An antibody against this face of SoxR, a redox-sensitive transcriptional activator from Xanthomonas, has to cover a largely polar surface. Acidic and basic side chains lie among helices, short strands and loops, with only scattered hydrophobic patches. Burying polar groups strips away their water, a cost the binder must repay with hydrogen bonds and close packing.

Target: MQRELSVGEVAKRSGVAVSALHFYERKGLISSLRTAGNQRRYARDVLRRIAVIRVAQRLGVPLQQVLDAFSVLPDQRTPTRAEWARMSARWRSE

Starting Fv: VH: QVQLKQSGPGLVQPSQSLSITCTVSGFSVTDKYTHWVRQSPGKGLEWLGVISGGGTTGYNTPFTSRLSINKDNSKSQVFFKMNSLQSNDTAIYYCARPPYGSPHLMAYWGQGTLVTVSA VL: DILLTQSPVILSVSPGERVSFSCRASQSVDILLHWYQQRTNGSPRLLIKYMFISSSGIPSRFSGSGSGTDFTLSINSVESEDIADYYCQQGFGDPLTFGAGTKLELK

Modelled complex:
């Protein structure tokens, strides 16, 4: 069973500021839920999602397009490496 | 395809406890949040609480003293228990699961368990 | 708690008409506003997530729009299978909260 991450742990491991994580969350790009202790907790796979968001930002992809792209990924399981790669390739073709 | 099946009693006497089991199938092995929501004529849809894949719980404040959510990952089951039921706890109780990456919304719902609390 | 106020309580329309459902939040929830459909004797069904994004399998006639506190779900041409109650739900605050719903019925 994977342990959830705090916002501080996500910031440290992803290399983005806590304020950026809150911004991504308010835009729906990452998500958390408050649990015991009223603290935001993130599933560990959020780290891959943040990495993809950073690639998109570097390439100038509007965040709405990133959100749309995330919506077509399978939502019953973690996306495969190939699925993430196809999303990034689409952005680079512009 | 994700499916959530609920079990539990339909008629409960006042001051008794309610227990509902939600059995989940069709999942990957990743973290699995399970929400509990009830629906009543007086209060509509009301979020009760959640349990994370790691077993961490969060409860809506009015229910913290009498609600307990637990799970058994080996059986893909989530257990809802609420104590001290009264007539205003009469409702349809749902378990629900978010889609991957979005723990604050509910994409998959159980069929609901109608709970009637009678005098 | 973040209050979601839905209006009207009941919408009565003819098949083929465009209809809109209103949801207003007591504070900004950014785009973290989601819409559900519930048919008689059914469980809620996720329609629109993050204000704009259709859930898997949702007909294209459903769309969402809004800003921070004012949100709209639209059906551009109502069909008989759209008869249901419609709920908004916010994911911004703790606890999660739902609106009281709008009932859609045919004339």
């Amino acid at each position: 069973m994977q342990r959830e991450l705090s916002v501080g742990e996500v910031a440290k491991r992803s290399g983005v500021a806590v304020s950026a994580l809150h911004f991504y969350e308010r835009k729906g790009l990452i998500s958390s839920l408050r649990t015991a202790g009223n603290q935001r907790r993130y599933a560990r796979d959020v780290l891959r999602r943040i990495a993809v968001i950073r690639v998109a930002q570097r390439l100038g992809v509007p965040l709405q397009q990133v959100l749309d792209a995330f919506s077509v990924l399978p939502d019953q399981r973690t996306p495969t490496r190939a699925e993430w790669a196809r999303m990034s390739a689409r952005w680079r073709s512009e | 395809q994700v499916q959530l099946k609920q079990s539990g009693p339909g008629l409960v006497q006042p001051s008794q406890s309610l227990s509902i089991t939600c059995t989940v199938s069709g999942f990957s092995v990743t973290d699995k949040y399970t929400h509990w929501v009830r629906q009543s004529p007086g209060k509509g849809l009301e979020w009760l609480g959640v349990i994370s894949g790691g077993g961490t719980t969060g409860y809506n404040t009015p229910f913290t003293s009498r609600l307990s959510i637990n799970k058994d990952n080996s059986k893909s089951q989530v257990f809802f228990k609420m104590n001290s039921l009264q007539s205003n706890d009469t409702a349809i109780y749902y378990c629900a699961r978010p889609p991957y990456g979005s723990p604050h919304l509910m994409a998959y719902w159980g069929q609901g368990t109608l709970v009637t609390v009678s005098a | 708690d973040i209050l979601l106020t839905q209006s009207p309580v009941i919408l009565s329309v003819s098949p083929g008409e465009r209809v809109s459902f209103s949801c207003r939040a007591s504070q900004s929830v950014d785009i973290l506003l989601h819409w559900y459909q519930q048919r008689t004797n059914g469980s809620p069904r996720l329609l629109i997530k993050y204000m704009f994004i259709s859930s898997s399998g949702i007909p294209s006639r459903f769309s969402g729009s809004g800003s921070g506190t004012d949100f709209t779900l639209s059906i551009n041409s109502v069909e008989s299978e759209d008869i249901a109650d419609y709920y908004c739900q916010q994911g911004f605050g703790d606890p999660l909260t739902f609106g009281a719903g709008t009932k859609l019925e045919l004339k």

All structures and outcomes here come from computer prediction, with no experimental check. Numbering is sequential along each chain. Antibody residues carry VH or VL, and unlabelled residues belong to the target.

Initially, CDR-H3 reaches D45, the D75 to P79 loop and the S31 to L33 stretch. CDR-H1 and CDR-H2 meet L33, CDR-H2 also binds E4, and VL lies against R26 to G28 and the helix bearing L67. Each round is compared with the baseline, the best design so far.

## Round 1: the CDR3 loops

VH P99->D/VH Y100->S/VL D94->S ranks far lower, with no reliable binding mode. Previously VH P99 rested on D75, VH Y100 bridged D45 and the D75 loop, and VL D94 lay against R34. Removing the ring and adding an acid near D75 could both hurt, but there are no dependable new contacts to inspect.

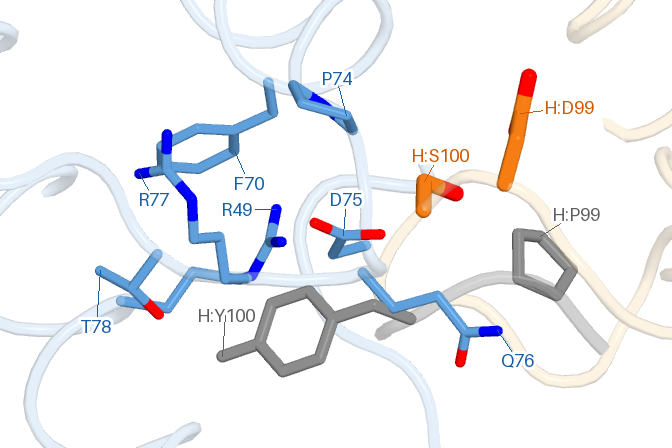
VH Y100->S/VH P99->D near D75 and R77, with old side chains gray, new ones orange and target residues blue. Only one of the repeated predictions is pictured each time, with dashes for its possible hydrogen bonds; the text follows the consensus of the predictions, so the two can differ.

## Round 2: CDR-H2 and CDR-H3

VH G54->K/VH Y108->N is a far poorer predicted binder, and its placement is again uncertain. The glycine backbone hydrogen-bonded to E4, while the tyrosine bonded to D75 and touched Q76. Lysine might complement E4 in charge, but a turn built on glycine may not accept it. Either mutation could be responsible.

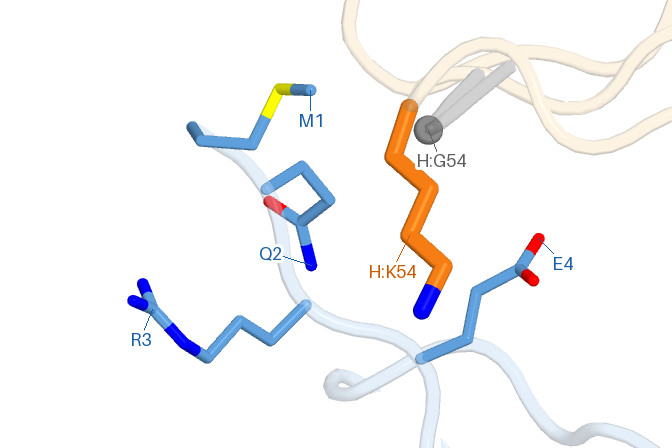
VH G54->K beside target residues M1 to E4.

## Round 3: the tip of CDR-H3

With VH S102->Q/VH H104->K, the modelled interface improves, and both mutations enter the baseline. The local contacts hardly explain it: VH Q102 only grazes S31, and VH K104 trades histidine's bond to S31 for faint contacts with E25, S32 and L33. The benefit may lie in CDR-H1, where VH S28 gains backbone pairing with Q76 and VH V29 reaches R77.

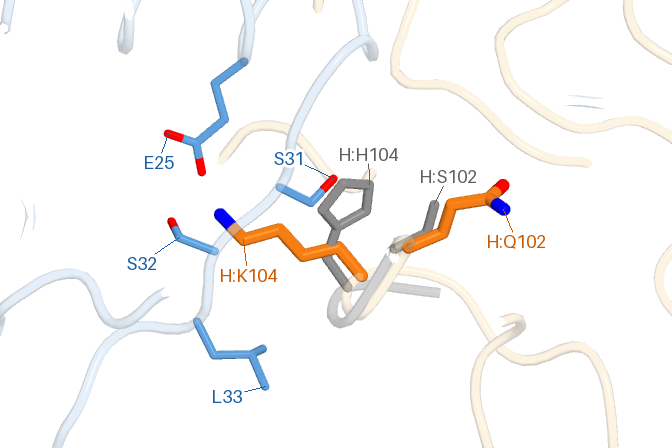
VH H104->K/VH S102->Q with E25, S31, S32 and L33.

## Round 4: glutamates in VH

VH D31->E/VH R97->E leaves predicted affinity essentially unchanged, so the baseline stays. VH D31 only brushed A43, and the longer glutamate approaches the like-charged D45. VH 97 has no stable target contact in either form. Both positions seem peripheral in this pose.

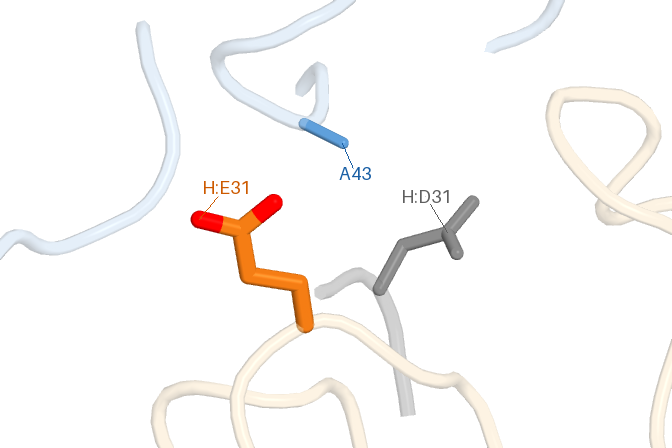
VH D31->E next to A43.

## Round 5: CDR-H3 and CDR-L1

Predicted affinity decreases with VH Y100->S/VL V29->I. Serine keeps hydrogen bonds to D45 and the D75 backbone and reaches R49 and R77, but loses the ring's packing against D45, D75, T78 and P79. CDR-H1 also loses contacts with Q76. Since VL 29 stays off the target, the missing ring is the likelier cause.

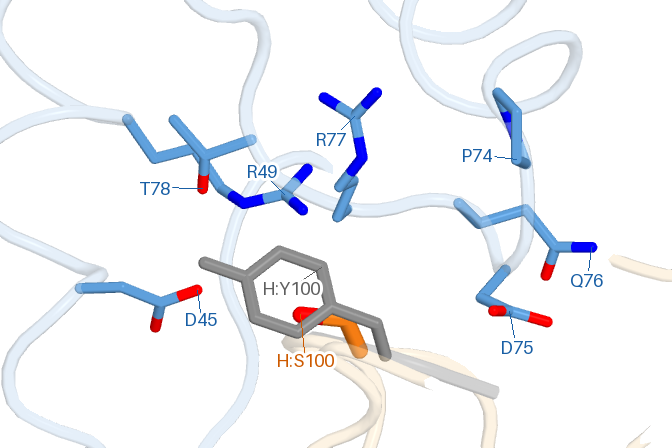
VH Y100->S among D45, R49 and P74 to T78.

## Round 6: side-chain size in the CDR3 loops

VH P99->F/VH G101->T/VL D94->T ranks much lower and yields no trustworthy complex. The mutations replace the proline on D75, enlarge a glycine close to S31 and R49, and remove the acid now paired with R34. A distorted CDR-H3 and a lost salt bridge are both plausible explanations.

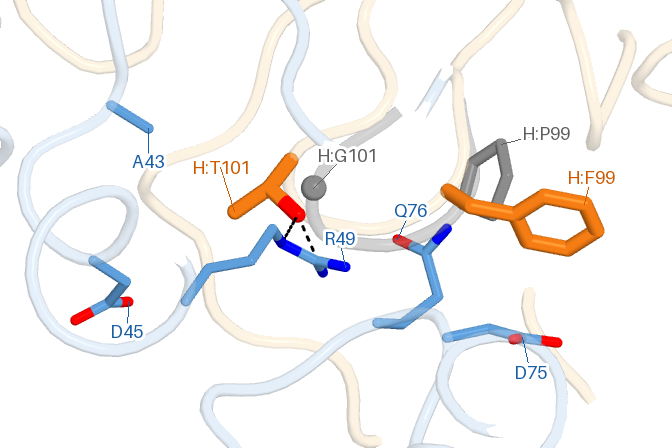
VH G101->T/VH P99->F near A43, D45, R49, D75 and Q76.

## Round 7: CDR-H1 and CDR-L2

The modelled interface deteriorates with VH T30->H/VL Y50->M. Threonine hydrogen-bonded to D45 and, through its backbone, to T78, whereas histidine merely rests against Q2 and T78. Methionine preserves the tyrosine's contacts with G28 and L67, so suspicion falls mainly on the lost threonine bonds.

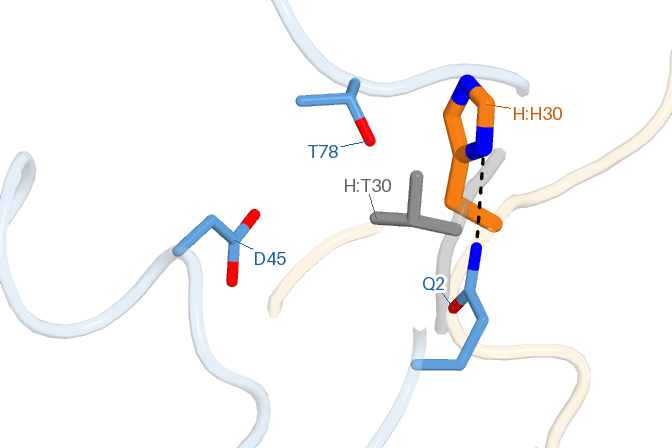
VH T30->H with Q2, D45 and T78.

## Round 8: CDR-H3 and two VL loops

VH P103->T/VL D30->E/VL F92->A is predicted to bind much more tightly and becomes the baseline. Proline could only pack along S31 to L33. Threonine brings a hydroxyl and a backbone NH, and hydrogen-bonds to S31 and the S32 backbone, while VH G101 regains a bond to S31.

In VL, the salt bridge from position 30 moves from K27 to R26, and alanine gives up phenylalanine's contact with R26. The new hydrogen bonds are an attractive explanation, though the VL mutations may share the credit.

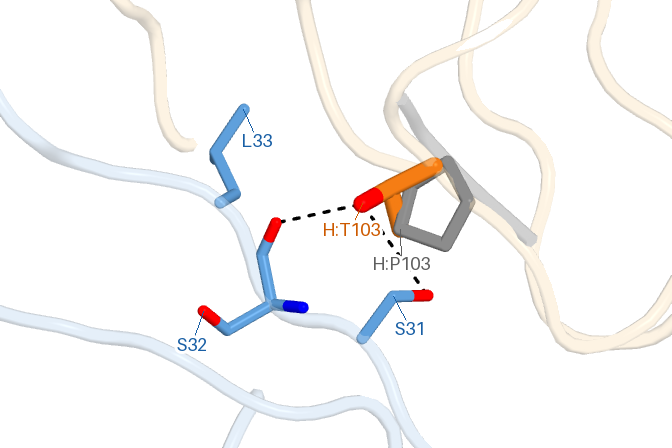
VH P103->T alongside S31, S32 and L33.

## Round 9: amide and aromatic side chains

VH T103->N/VL F52->H/VL D94->Y is a poorer predicted binder. Asparagine holds the S32 backbone but no longer bonds to S31. VL H52 replaces packing on Q64 with a hydrogen bond, and VL Y94 lies against L33 and R34 without the salt bridge. These additions apparently fail to repay the polar contacts lost.

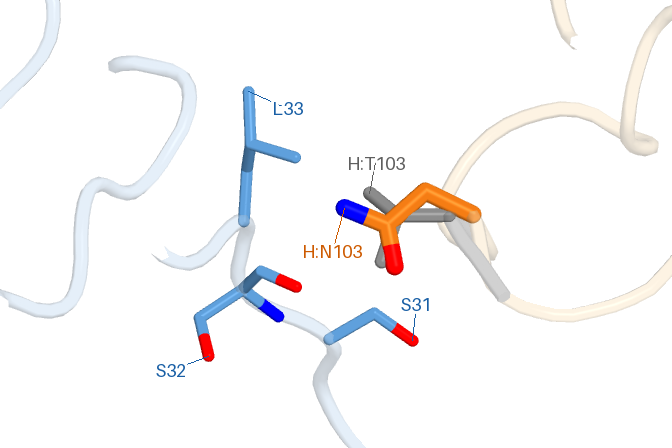
VH T103->N beside S31, S32 and L33.

## Round 10: VH 58 and VH 99

With VH G58->S/VH P99->E, the design ranks lower. Serine adds contact with L33 and a bond to the R34 backbone, which glycine only skimmed. Glutamate still touches D75 but puts like charges together, and the bonds from VH T30 to D45 and VH T103 to S32 disappear. Repulsion, or losing proline's rigidity, probably outweighs the gains.

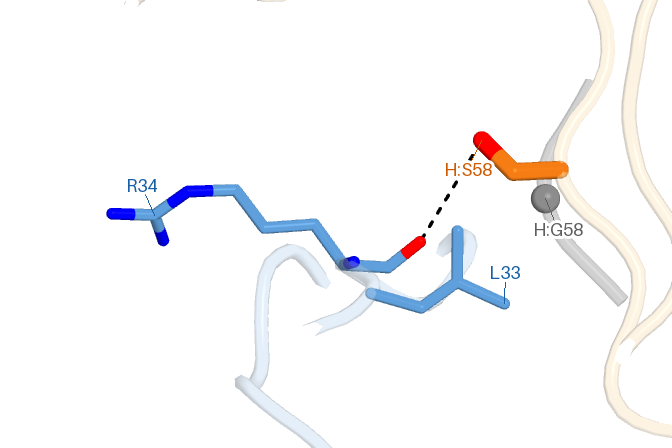
VH G58->S near L33 and R34.

## Round 11: the residues facing D45

Predicted affinity decreases sharply with VH T30->Y/VH Y100->D. Both original residues hydrogen-bonded to D45, and neither replacement does. VH Y30 lies on Q76, VH D100 makes only glancing contacts, and VH S28 loses its backbone pairing with Q76 and T78. An acid between D45 and D75 is probably a poor match.

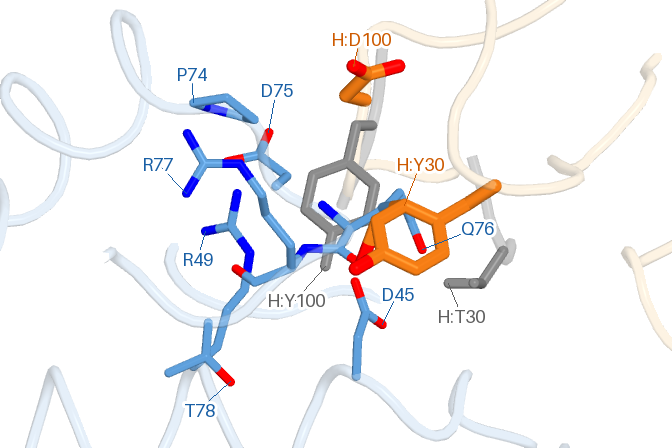
VH Y100->D/VH T30->Y with D45, R49 and P74 to T78.

## Round 12: VH 29 and VH 100

VH V29->L/VH Y100->S is predicted to bind far more weakly. Valine packed against Q76 and R77, but leucine makes no lasting contact. Serine bonds to D75 while letting go of D45, T78 and P79. A new salt bridge from VH R97 to D75 does not compensate, perhaps because VH V2, VH F27 and VH S28 all lose contacts with Q76.

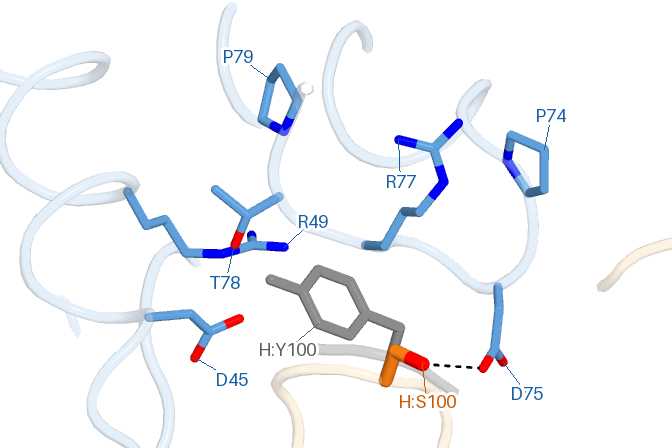
VH Y100->S with D45, R49, P74, D75 and R77 to P79.

## Round 13: aliphatic side chains

The modelled interface deteriorates badly with VH G53->A/VH Y100->I. VH A53 adds a backbone bond to E4. Isoleucine packs against D75, R77 and T78 and keeps the backbone pairing, but misses D45 and P79, and VH S28 comes unpaired. Hydrophobic bulk alone seems unable to replace a ring tipped with a hydroxyl.

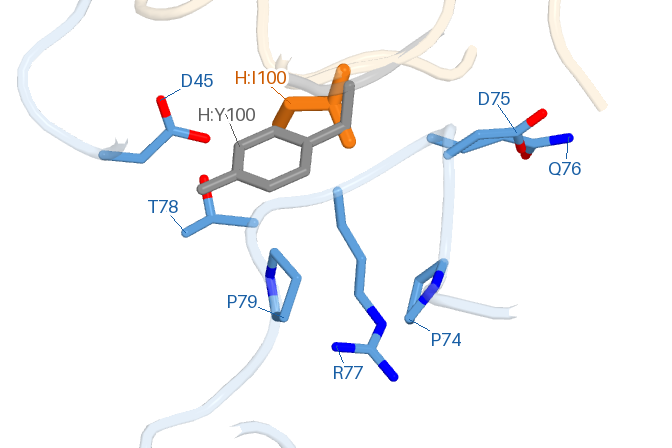
VH Y100->I among D45 and P74 to P79.

## Round 14: serines in CDR-H3

VH Y100->S/VH T103->S ranks far below the baseline. VH S100 holds D75 but not D45, T78 or P79. VH S103 keeps the bonds involving backbone atoms, yet loses threonine's other bond to S31 and its packing on S31 and S32. Threonine's methyl may both fill space and orient the hydroxyl.

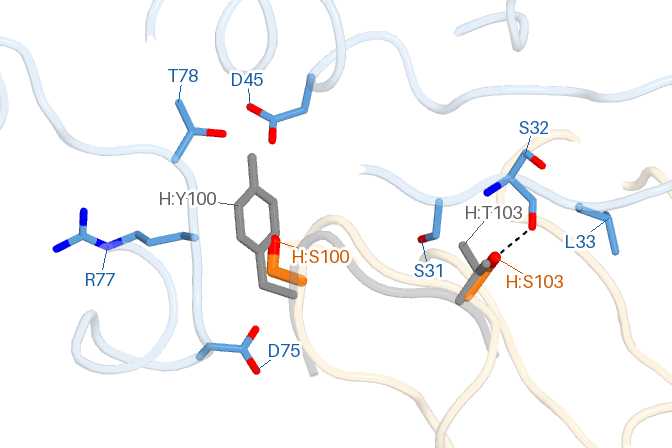
VH Y100->S/VH T103->S with S31 to L33, D45, D75, R77 and T78.

## Round 15: the CDR-H2 turn

VH S52->N/VH G54->T is a much poorer predicted binder. Both positions still hydrogen-bond to E4, although VH 54 now uses its side chain instead of its backbone, and asparagine adds contact with L33. The visible losses are in CDR-H1, at Q76, T78 and D45. Larger residues in this turn may shift the whole VH domain.

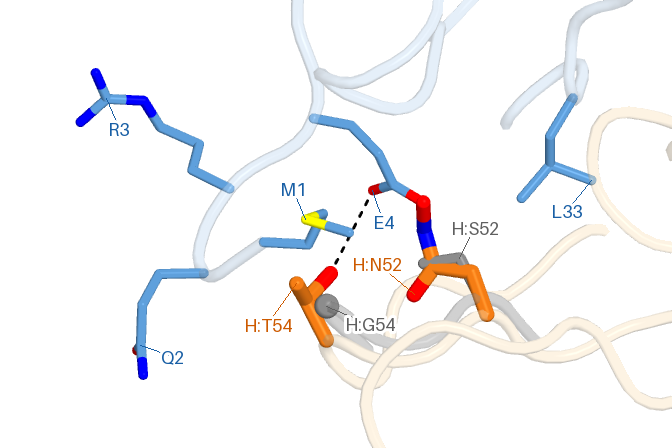
VH G54->T/VH S52->N near M1 to E4 and L33.

## Round 16: around L33

With VH Y33->N/VH V50->T, predicted affinity decreases steeply. Tyrosine covered L33 and bonded to the A43 backbone, while asparagine reaches neither. Threonine still touches L33, but is more polar than valine. The leucine probably needs nonpolar cover, and CDR-H1 loses bonds to D45 and T78 as well.

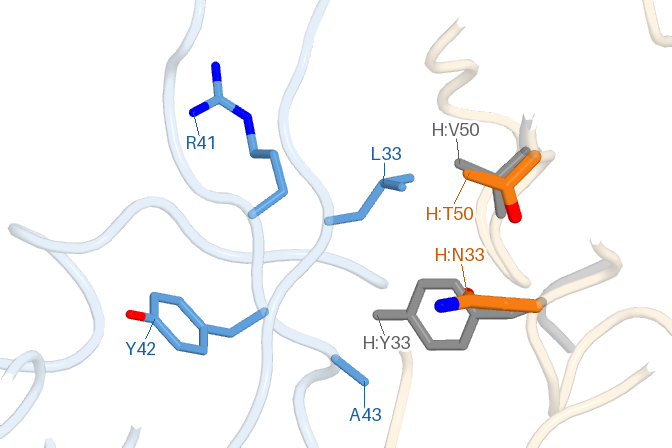
VH Y33->N/VH V50->T with L33, R41, Y42 and A43.

## Round 17: position 56 in each chain

VH T56->V/VL S56->K is predicted to bind more tightly, and both mutations are kept. Valine gives up threonine's bond to E4 and packs against E4, L33 and R41. VL S56 had no steady contact, whereas lysine bonds to the backbone of S71, V72 and L73 and lies along P74 and D75. Carbonyls exposed at a helix end suit a positive charge, although either mutation could supply the gain.

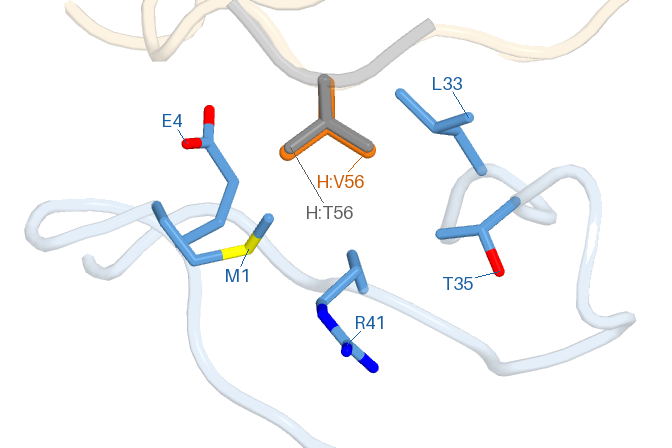
VH T56->V with M1, E4, L33, T35 and R41.

## Round 18: CDR-H1 and CDR-H3

VH V29->L/VH Y100->S/VH G101->T ranks much lower. Leucine again leaves Q76 and R77, and serine retains only D75. Threonine touches A43 and D45 but loses glycine's backbone bond to S31. VH S28 also releases Q76 and T78, suggesting that the grip on this loop loosens as a unit.

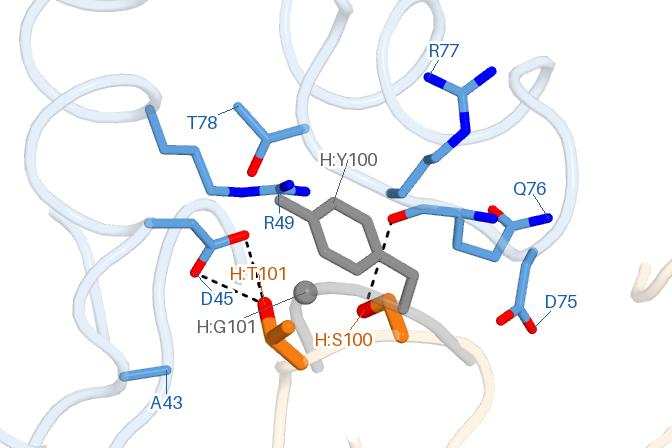
VH Y100->S/VH G101->T with A43, D45, R49 and D75 to T78.

## What the target wants

The best design comes from round 17. It ranks far higher than the start, has a confidently modelled interface, and carries VH T56->V/VH S102->Q/VH P103->T/VH H104->K/VL D30->E/VL S56->K/VL F92->A.

Final Fv: VH: QVQLKQSGPGLVQPSQSLSITCTVSGFSVTDKYTHWVRQSPGKGLEWLGVISGGGVTGYNTPFTSRLSINKDNSKSQVFFKMNSLQSNDTAIYYCARPPYGQTKLMAYWGQGTLVTVSA VL: DILLTQSPVILSVSPGERVSFSCRASQSVEILLHWYQQRTNGSPRLLIKYMFISSKGIPSRFSGSGSGTDFTLSINSVESEDIADYYCQQGAGDPLTFGAGTKLELK

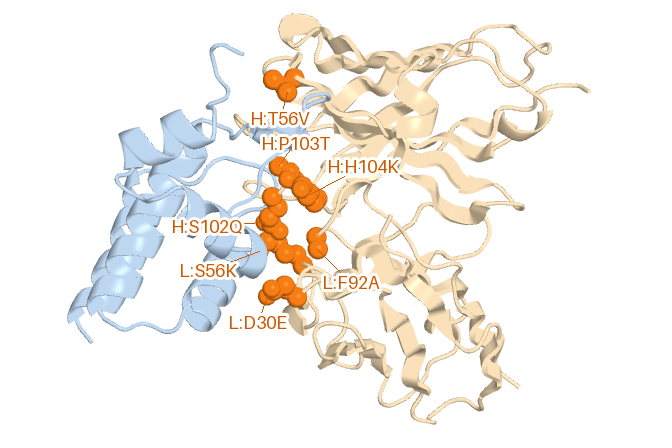
The final complex, with the target pale blue, the binder pale orange and side chains that differ from the start as orange spheres.

Because mutations always come in groups, preferences at single positions remain inferences. At D45 and the D75 to P79 loop, the predictions favor tyrosine at VH 100, combining broad packing with a hydrogen bond. It is supported by VH P99, VH V29, the VH T30 hydroxyl and backbone pairing from VH S28.

Along S31 and S32, they favor a compact hydrogen-bonding residue, VH T103, with glycine at VH 101. L33 is best covered by VH Y33, VH V50 and VH V56, and E4 by the small VH S52 and VH G54. In VL, the favored pattern is an acid at 30 near R26, aspartate at 94 against R34, and lysine at 56 by the S71 to L73 backbone.

The predictions argue against replacing VH Y100 with a small, acidic or aliphatic residue, adding acids beside D75, enlarging the CDR-H2 turn, or making the cover over L33 more polar. They also disfavor designs that gain a local contact while pulling CDR-H1 away from Q76 and T78.